The starting design was a 64-residue, three-helix minibinder against a response regulator transcription factor from a Leptospiraceae bacterium. Its second helix lay across the middle of the site, flanked by the first and third. All structures and binding effects here come from computation, not experiment.

Target: MSLSMPDANPKRILFADDHPLVLSGLKSAIMQTADLEWLGAVHTCVALKSRLQKEPVPDLALIDIWLADGIVFTVLHDLFRQNLLPAFAILTGSRDWSHLNQAQQAGAKGYILKEEKPEAIVDSIRRILKGELVFPAGTGSQSEQETLSPDLVKAYHSLSKREKQLLLYIARGYLNREIGEYLNISIRTVENHRARIAEKLGARSPVQLTTMAIQLRDLLENDS

Starting binder: MSLEELAERFLKEFREEVKDIPEAFPLYFALKRRLERARTPEEARRIYERALRELEAVLREARQ

Computed backbone of the complex, before any changes:
Amino acid sequence: MSLSMPDANPKRILFADDHPLVLSGLKSAIMQTADLEWLGAVHTCVALKSRLQKEPVPDLALIDIWLADGIVFTVLHDLFRQNLLPAFAILTGSRDWSHLNQAQQAGAKGYILKEEKPEAIVDSIRRILKGELVFPAGTGSQSEQETLSPDLVKAYHSLSKREKQLLLYIARGYLNREIGEYLNISIRTVENHRARIAEKLGARSPVQLTTMAIQLRDLLENDS
Amino acid sequence: MSLEELAERFLKEFREEVKDIPEAFPLYFALKRRLERARTPEEARRIYERALRELEAVLREARQ
Repeated sequence: MSLSMPDANPKRILFADDHPLVLSGLKSAIMQTADLEWLGAVHTCVALKSRLQKEPVPDLALIDIWLADGIVFTVLHDLFRQNLLPAFAILTGSRDWSHLNQAQQAGAKGYILKEEKPEAIVDSIRRILKGELVFPAGTGSQSEQETLSPDLVKAYHSLSKREKQLLLYIARGYLNREIGEYLNISIRTVENHRARIAEKLGARSPVQLTTMAIQLRDLLENDS
Repeated sequence: MSLEELAERFLKEFREEVKDIPEAFPLYFALKRRLERARTPEEARRIYERALRELEAVLREARQ
């Protein structure tokens, strides 16, 4: 059959964006490569959802936050629930930290600014395909810390030693009563600490606080 | 069962538990990355067992 090299097949890249000039520049850049294939572009959340139900499945999708028919996060959550969400990164003009956080929560492999040169965007695509995460404060390292949003890491470093200790107990799944026993403080005091930690981390719910604690667990255990 | 088939099963089961809790989706993606690095079925099982214990804490909060 074919005598092609094992890794000779180009990686398929789908775009979801409604800005023609951005897409034209990226199409030209990808068409000049041997390792990437322009799979196409969609311009709406409806079209994105429909396209991802069809073959071929992209190896990576580059998705703008704002498409012609709205913000993409609801559709990304729907695709996740249906097991149709491929590897993806956000490609956007937004520098809003809340959008960065939402992208990471939705499982994005990167957050790339459209104002980057097409060659830099292609380089970011290649890094993501190799398993790297590409975020504004990210690195080429494969450490577990690279999976954390820059805002979460910064907030982690603003926590006191006591706050980090309590957060580690949360990550380990201890009940507020158990935390109070270990720290020799009342359950009410534990609740007050949790509220302050949640405020510092930007957690909007107890579920999110516990998820963030788990995400930080390796950092917390290293500091303990 | 092959390592890949085991990892796919673990991810499918985990997704069913978190699919209605978007705040917990990071746990799924962390599990996926760790399973991709696993070299043996035994390592994959240990990774999944840890993920289930962490998920229990999140589900407990979600029920309150």

The binder's first helix leaned on the target's Phe80, the second ran past Gln105 and Thr211, and the third faced Arg194, Thr210 and Ile214.

Step 1 modified the binder through Lys19Glu/Phe25Leu, and its predicted affinity fell. Lys19 had rested against the target's Arg81, and Phe25 against His77 and Phe80. Leucine offers less surface than an aromatic ring, which may have mattered, but the variant could not be placed reliably.

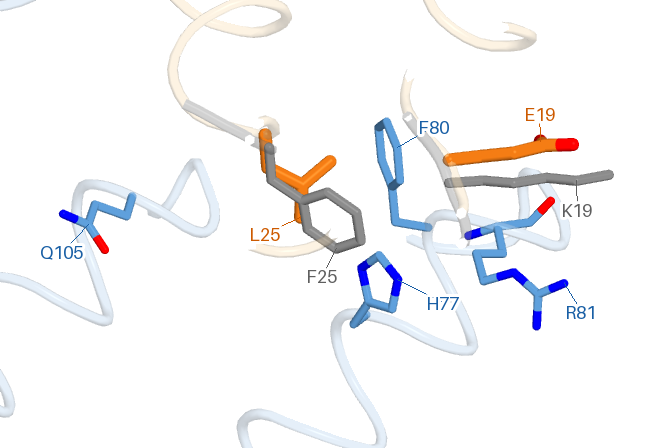
Phe25Leu and Lys19Glu near the target's His77, Phe80 and Arg81, with old side chains gray, new ones orange and target residues blue. Here and below, any dashes link polar atoms that lie close in one sampled model; the text follows the consensus of the predictions, so the two can differ.

In step 2, predicted affinity following Phe29Ser/Arg50Lys decreased sharply. Phe29 had covered the target's Phe80, Ala106 and Gly107, while Arg50 paired with Asp218. No dependable complex emerged. Lysine keeps the charge, so I suspect the swap of a large hydrophobic ring for serine.

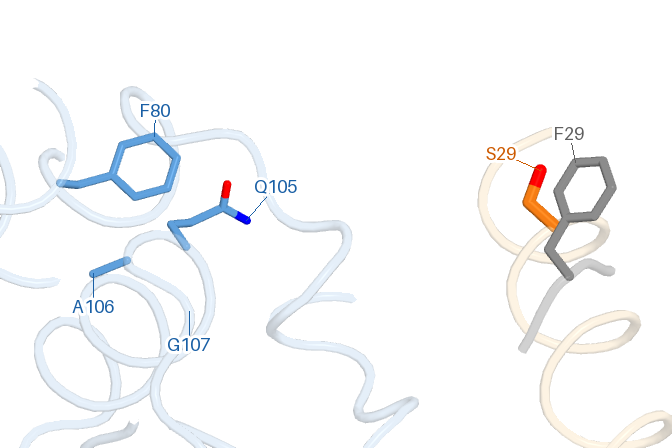
Phe29Ser beside the target's Phe80, Ala106 and Gly107.

Step 3, Arg15Lys/Pro22Ile/Leu27Ala, came out as affinity-reducing in the prediction. Arg15 had hydrogen-bonded to the target's Asn83 and Phe80 backbone, Pro22's backbone had bonded to Gln105, and Leu27 had sat against Thr211 and Ile214. The variant's placement was uncertain, and no single mutation could be blamed.

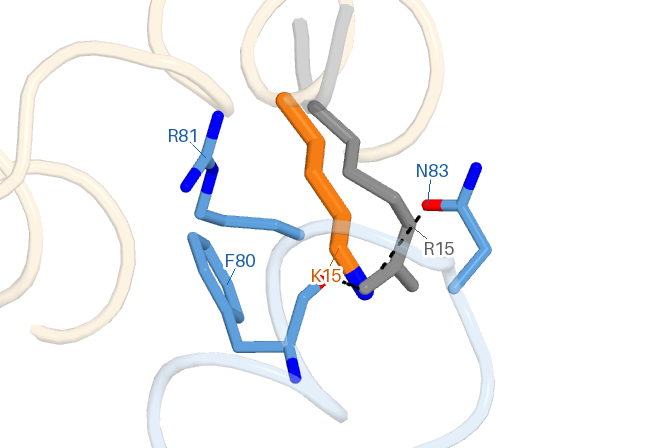
Arg15Lys near the target's Phe80, Arg81 and Asn83.

Given Arg15His/Phe25Met in step 4, the variant was expected to bind far more weakly than the best design so far, still the original. Both old side chains had touched the target's Phe80. Disturbing them together may have loosened that edge, though there was no trustworthy pose to check.

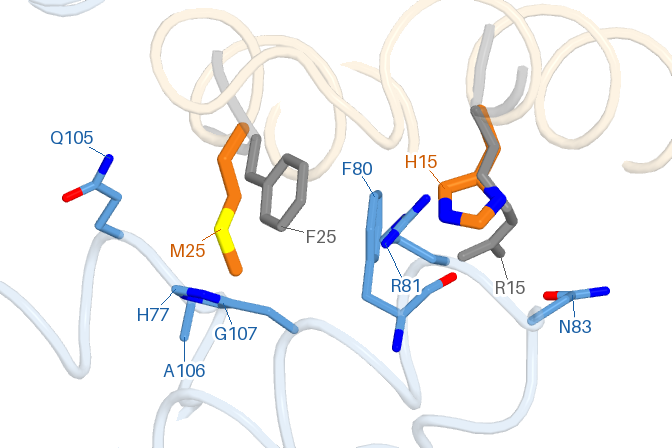
Phe25Met and Arg15His, overlaid on the earlier pose, around the target's His77, Phe80 and Asn83.

What Phe25Met/Ala57Ile did to modelled binding in step 5 was improve it greatly. Met25 kept the target's His77 and Phe80 and added Ala106. Where Ala57 had only grazed Gly173 and Thr210, Ile57 fitted against Arg172, Gly173 and Ile214. Since Met25 was also in step 4, the likelier source of the gain was isoleucine filling underused space, although neither was tested alone. Both were carried forward.

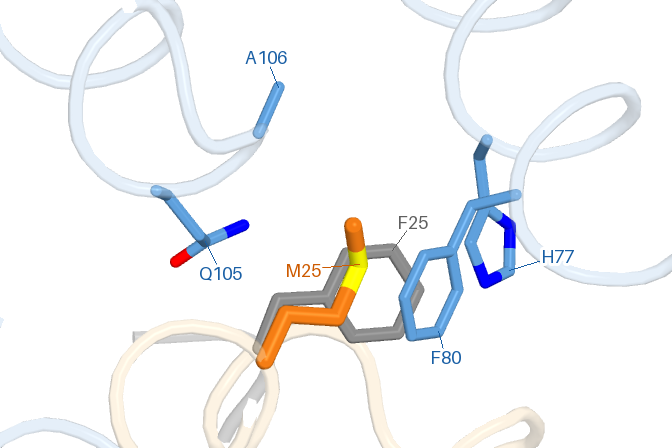
Phe25Met beside the target's His77, Phe80 and Ala106.

The Glu23Asp/Met25Pro/Glu54Asp variant of step 6 was predicted to lose affinity. Asp23 preserved glutamate's contacts, and Asp54 added a salt bridge to the target's Arg217. Pro25, however, held only Phe80, losing His77 and Ala106. Proline also lacks the backbone hydrogen that helices use, making it the probable liability.

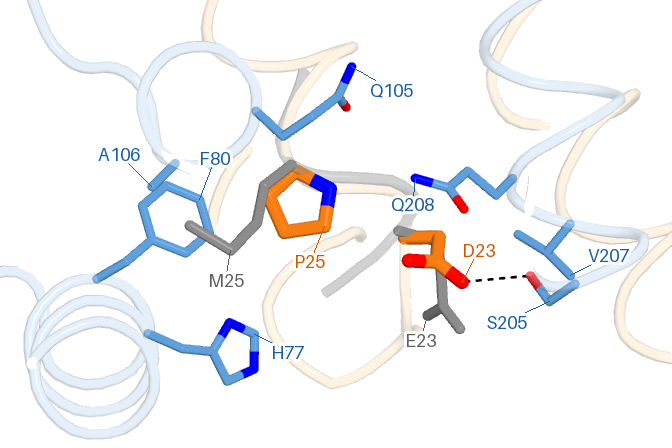
Glu23Asp and Met25Pro near the target's His77, Phe80, Ser205 and Gln208.

Step 7 introduced Arg15His/Glu54Trp, and computed affinity held about steady. His15 traded a hydrogen bond with the target's Asn83 for one with the Phe80 backbone. Trp54 touched Ile214, as glutamate had, so its bulk found no new partner. Neither mutation was kept.

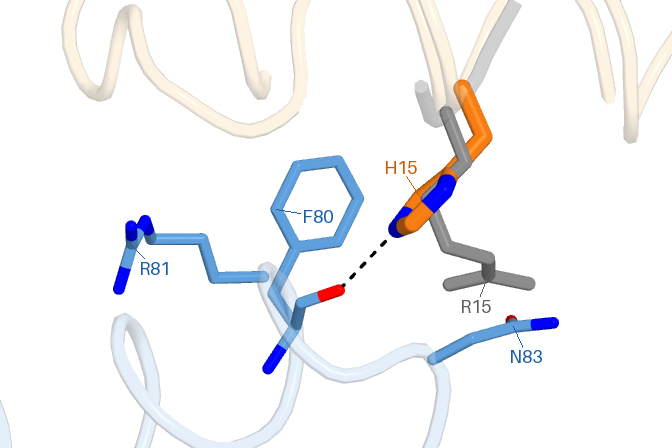
Arg15His near the target's Phe80 and Asn83.

After Glu23Gln/Tyr28Pro in step 8, predicted affinity dropped far below that of the best design so far. Glu23 had hydrogen-bonded to the target's Ser205, and Tyr28 had leaned on Phe80. The binding mode became unclear. Proline within the central helix plausibly distorted it, though the lost charge could also have contributed.

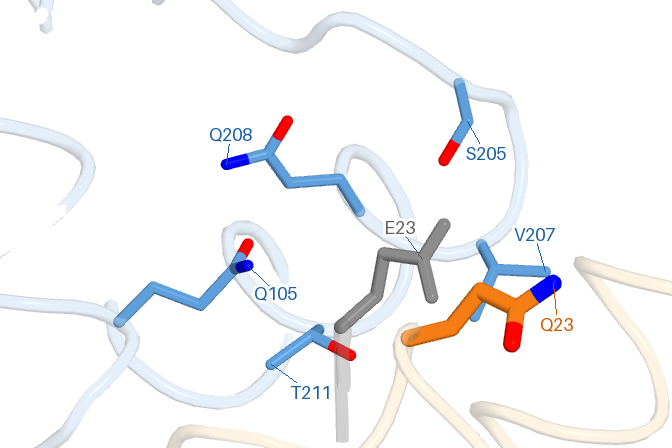
Glu23Gln, overlaid on the earlier pose, near the target's Ser205, Val207 and Gln208.

For step 9, Arg37Leu/Arg60Asn, the computed verdict was strongly affinity-reducing. Arg37 had merely brushed the target's Ser143 and Glu146, while Arg60 hydrogen-bonded to the Gly173 backbone. Asparagine may be too short for that bond, but with no reliable pose, these few contacts hardly explained so large a loss.

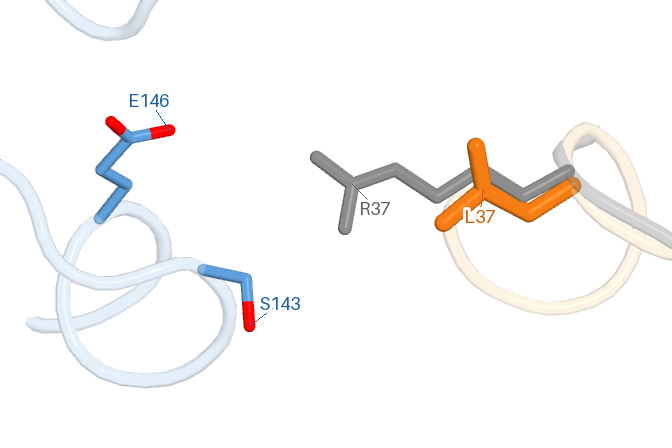
Arg37Leu, overlaid on the earlier pose, near the target's Ser143 and Glu146.

With Arg15Gln/Ile47Ala in step 10, the variant was expected to surpass the best design so far. Gln15 gave up the target's Asn83 but hydrogen-bonded to the backbones of Phe80 and Arg81, a job that suits an amide. Position 47 had no consistent target contact before or after. A hydrogen bond and a salt bridge disappeared elsewhere, so the contacts explained the gain only partly. Both mutations stayed.

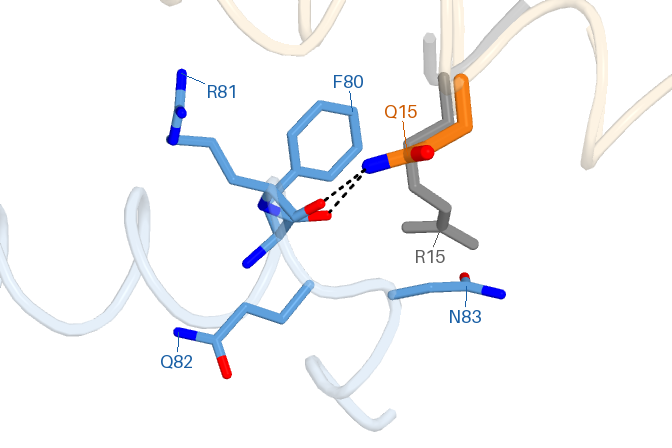
Arg15Gln near the target's Phe80, Arg81 and Asn83.

In step 11, Glu23Asp/Glu54Asp/Ala62Met improved modelled binding, and all three were retained. Asp23 restored the hydrogen bond to the target's Ser205, lost in step 10, and touched Phe80. Asp54 formed a salt bridge with Arg217, and Met62 settled against Val207, which alanine had scarcely reached. The binder also shifted: its Arg60 paired with the target's Glu178, while its Gln15 left Phe80 and Arg81. Both aspartates had appeared in step 6, which strengthened the suspicion against Pro25.

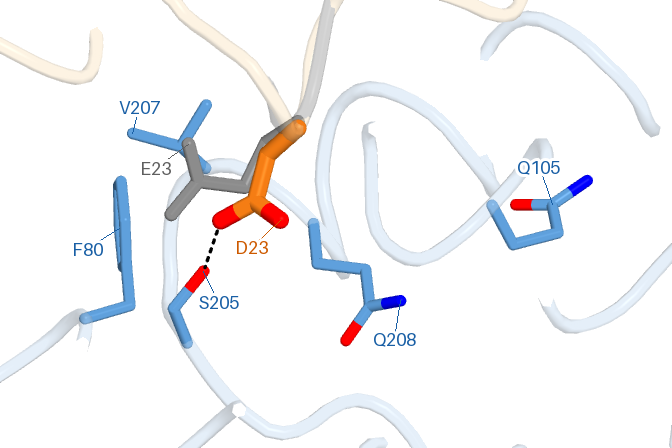
Glu23Asp, with the old binder overlaid on the new pose, near the target's Phe80, Ser205 and Gln208.

The Glu4Arg/Met25Pro/Leu35Val variant of step 12 was predicted to give up affinity. Met25, by now against the target's Gly107 and Leu133, lost those contacts as proline. Positions 4 and 35 stayed out of the interface, so Pro25 again looked responsible, though effects on the fold remained possible.

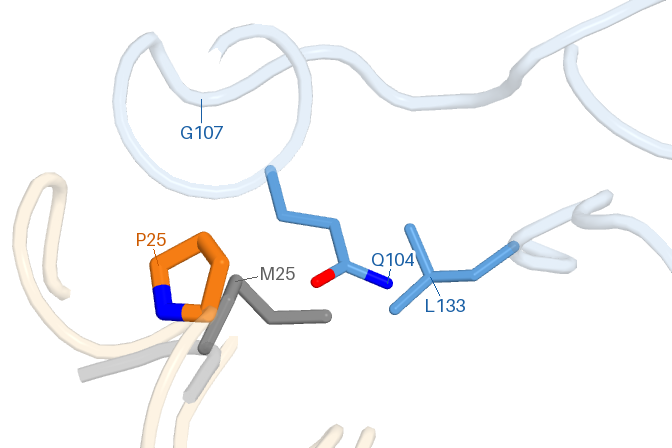
Met25Pro near the target's Gln104, Gly107 and Leu133.

Step 13 brought in Arg33Thr/Glu61Gln, and computed affinity fell. Arg33 had touched the target's Gly140 and hydrogen-bonded to Thr147, whereas the shorter threonine only skimmed Thr147. Neutral Gln61 reduced the salt bridge with Arg194 to a hydrogen bond and lost both the Val207 contact and the bond to Thr210. The pose moved, and either mutation could have been costly.

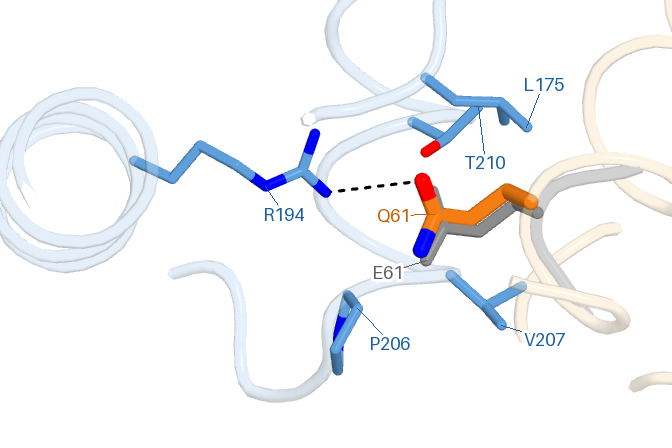
Glu61Gln, with the old binder overlaid on the new pose, near the target's Arg194, Pro206 and Thr210.

Predicted affinity following Asp23Val/Glu61Met in step 14 decreased steeply. Val23 lost the target's Ser205 and Phe80. Met61 still touched Pro206 and Thr210 but could not supply the salt bridge to Arg194, and the binder shifted. Hydrophobic side chains apparently made poor substitutes for this pair of acids.

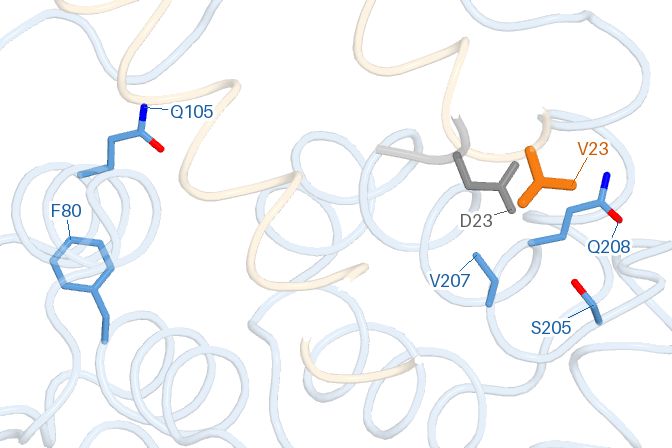
Asp23Val near the target's Phe80, Ser205, Val207 and Gln208.

Step 15, Pro26His/Asp54Trp, was computed to be severely affinity-reducing. His26 kept proline's neighbours, the target's Gln105, Thr211 and Gln215, while Trp54 forfeited the Arg217 salt bridge. The pose shifted, and the binder's Leu27 and Arg33 lost Ile214 and Thr147, respectively. Trp54 had been tolerated in step 7, when it displaced no salt bridge, so either that loss or crowding by histidine could account for the difference.

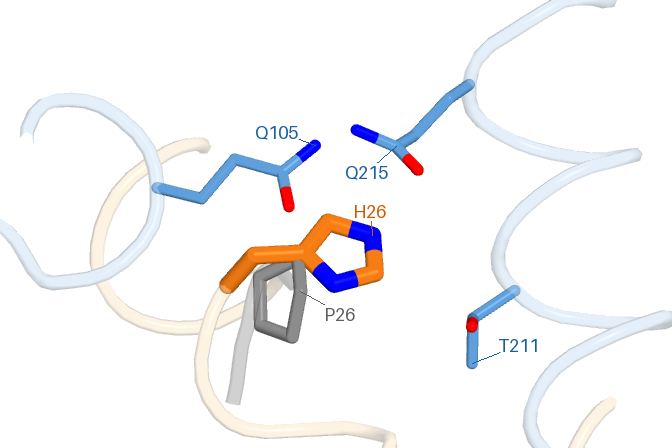
Pro26His, with the old binder overlaid on the new pose, near the target's Gln105, Thr211 and Gln215.

Given Arg50Lys/Ile57Glu in step 16, the variant was expected to fall well short of the best design so far. Arg50 had paired with the target's Asp218, and Ile57 had nestled against Arg172, Gly173 and Ile214. No credible complex was found. Burying a charge beside Ile214 was the likely problem, but Lys50, also present in step 2, could not be cleared.

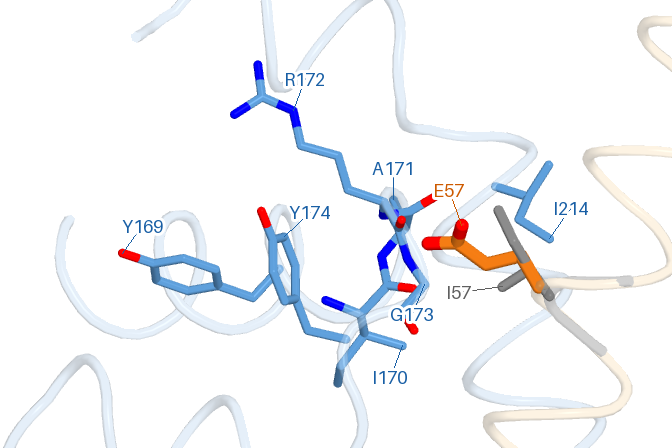
Ile57Glu, overlaid on the earlier pose, near the target's Arg172, Gly173 and Ile214.

The overall best was the step 11 design, carrying Arg15Gln/Glu23Asp/Phe25Met/Ile47Ala/Glu54Asp/Ala57Ile/Ala62Met. It had a confidently modelled interface and was predicted to bind far better than the start.

Final binder: MSLEELAERFLKEFQEEVKDIPDAMPLYFALKRRLERARTPEEARRAYERALRDLEIVLREMRQ

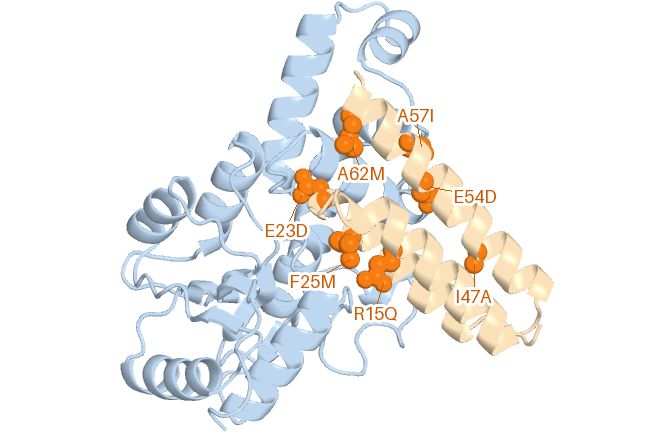
The final complex, with the target pale blue, the binder pale orange and the mutated side chains as orange spheres.

Although every mutation was tested in combination, the predictions favor an interface carried by the binder's second and third helices. The hydrophobic part used Met25, Tyr28 and Phe29 around the target's Leu133, a compact Pro26 against Thr211, Leu27 and Ile57 on Ile214, and Met62 on Val207.

Around these, the predictions favor binder acids at 23, 54 and 61, facing the target's Ser205, Arg217 and Arg194, and long arginines at 33, 50 and 60, reaching Thr147, Asp218 and Glu178. Binder position 15 seemed more forgiving. They argue against proline at 25 or 28, a small polar residue at 29, a charge at 57, and removing the acid at 61.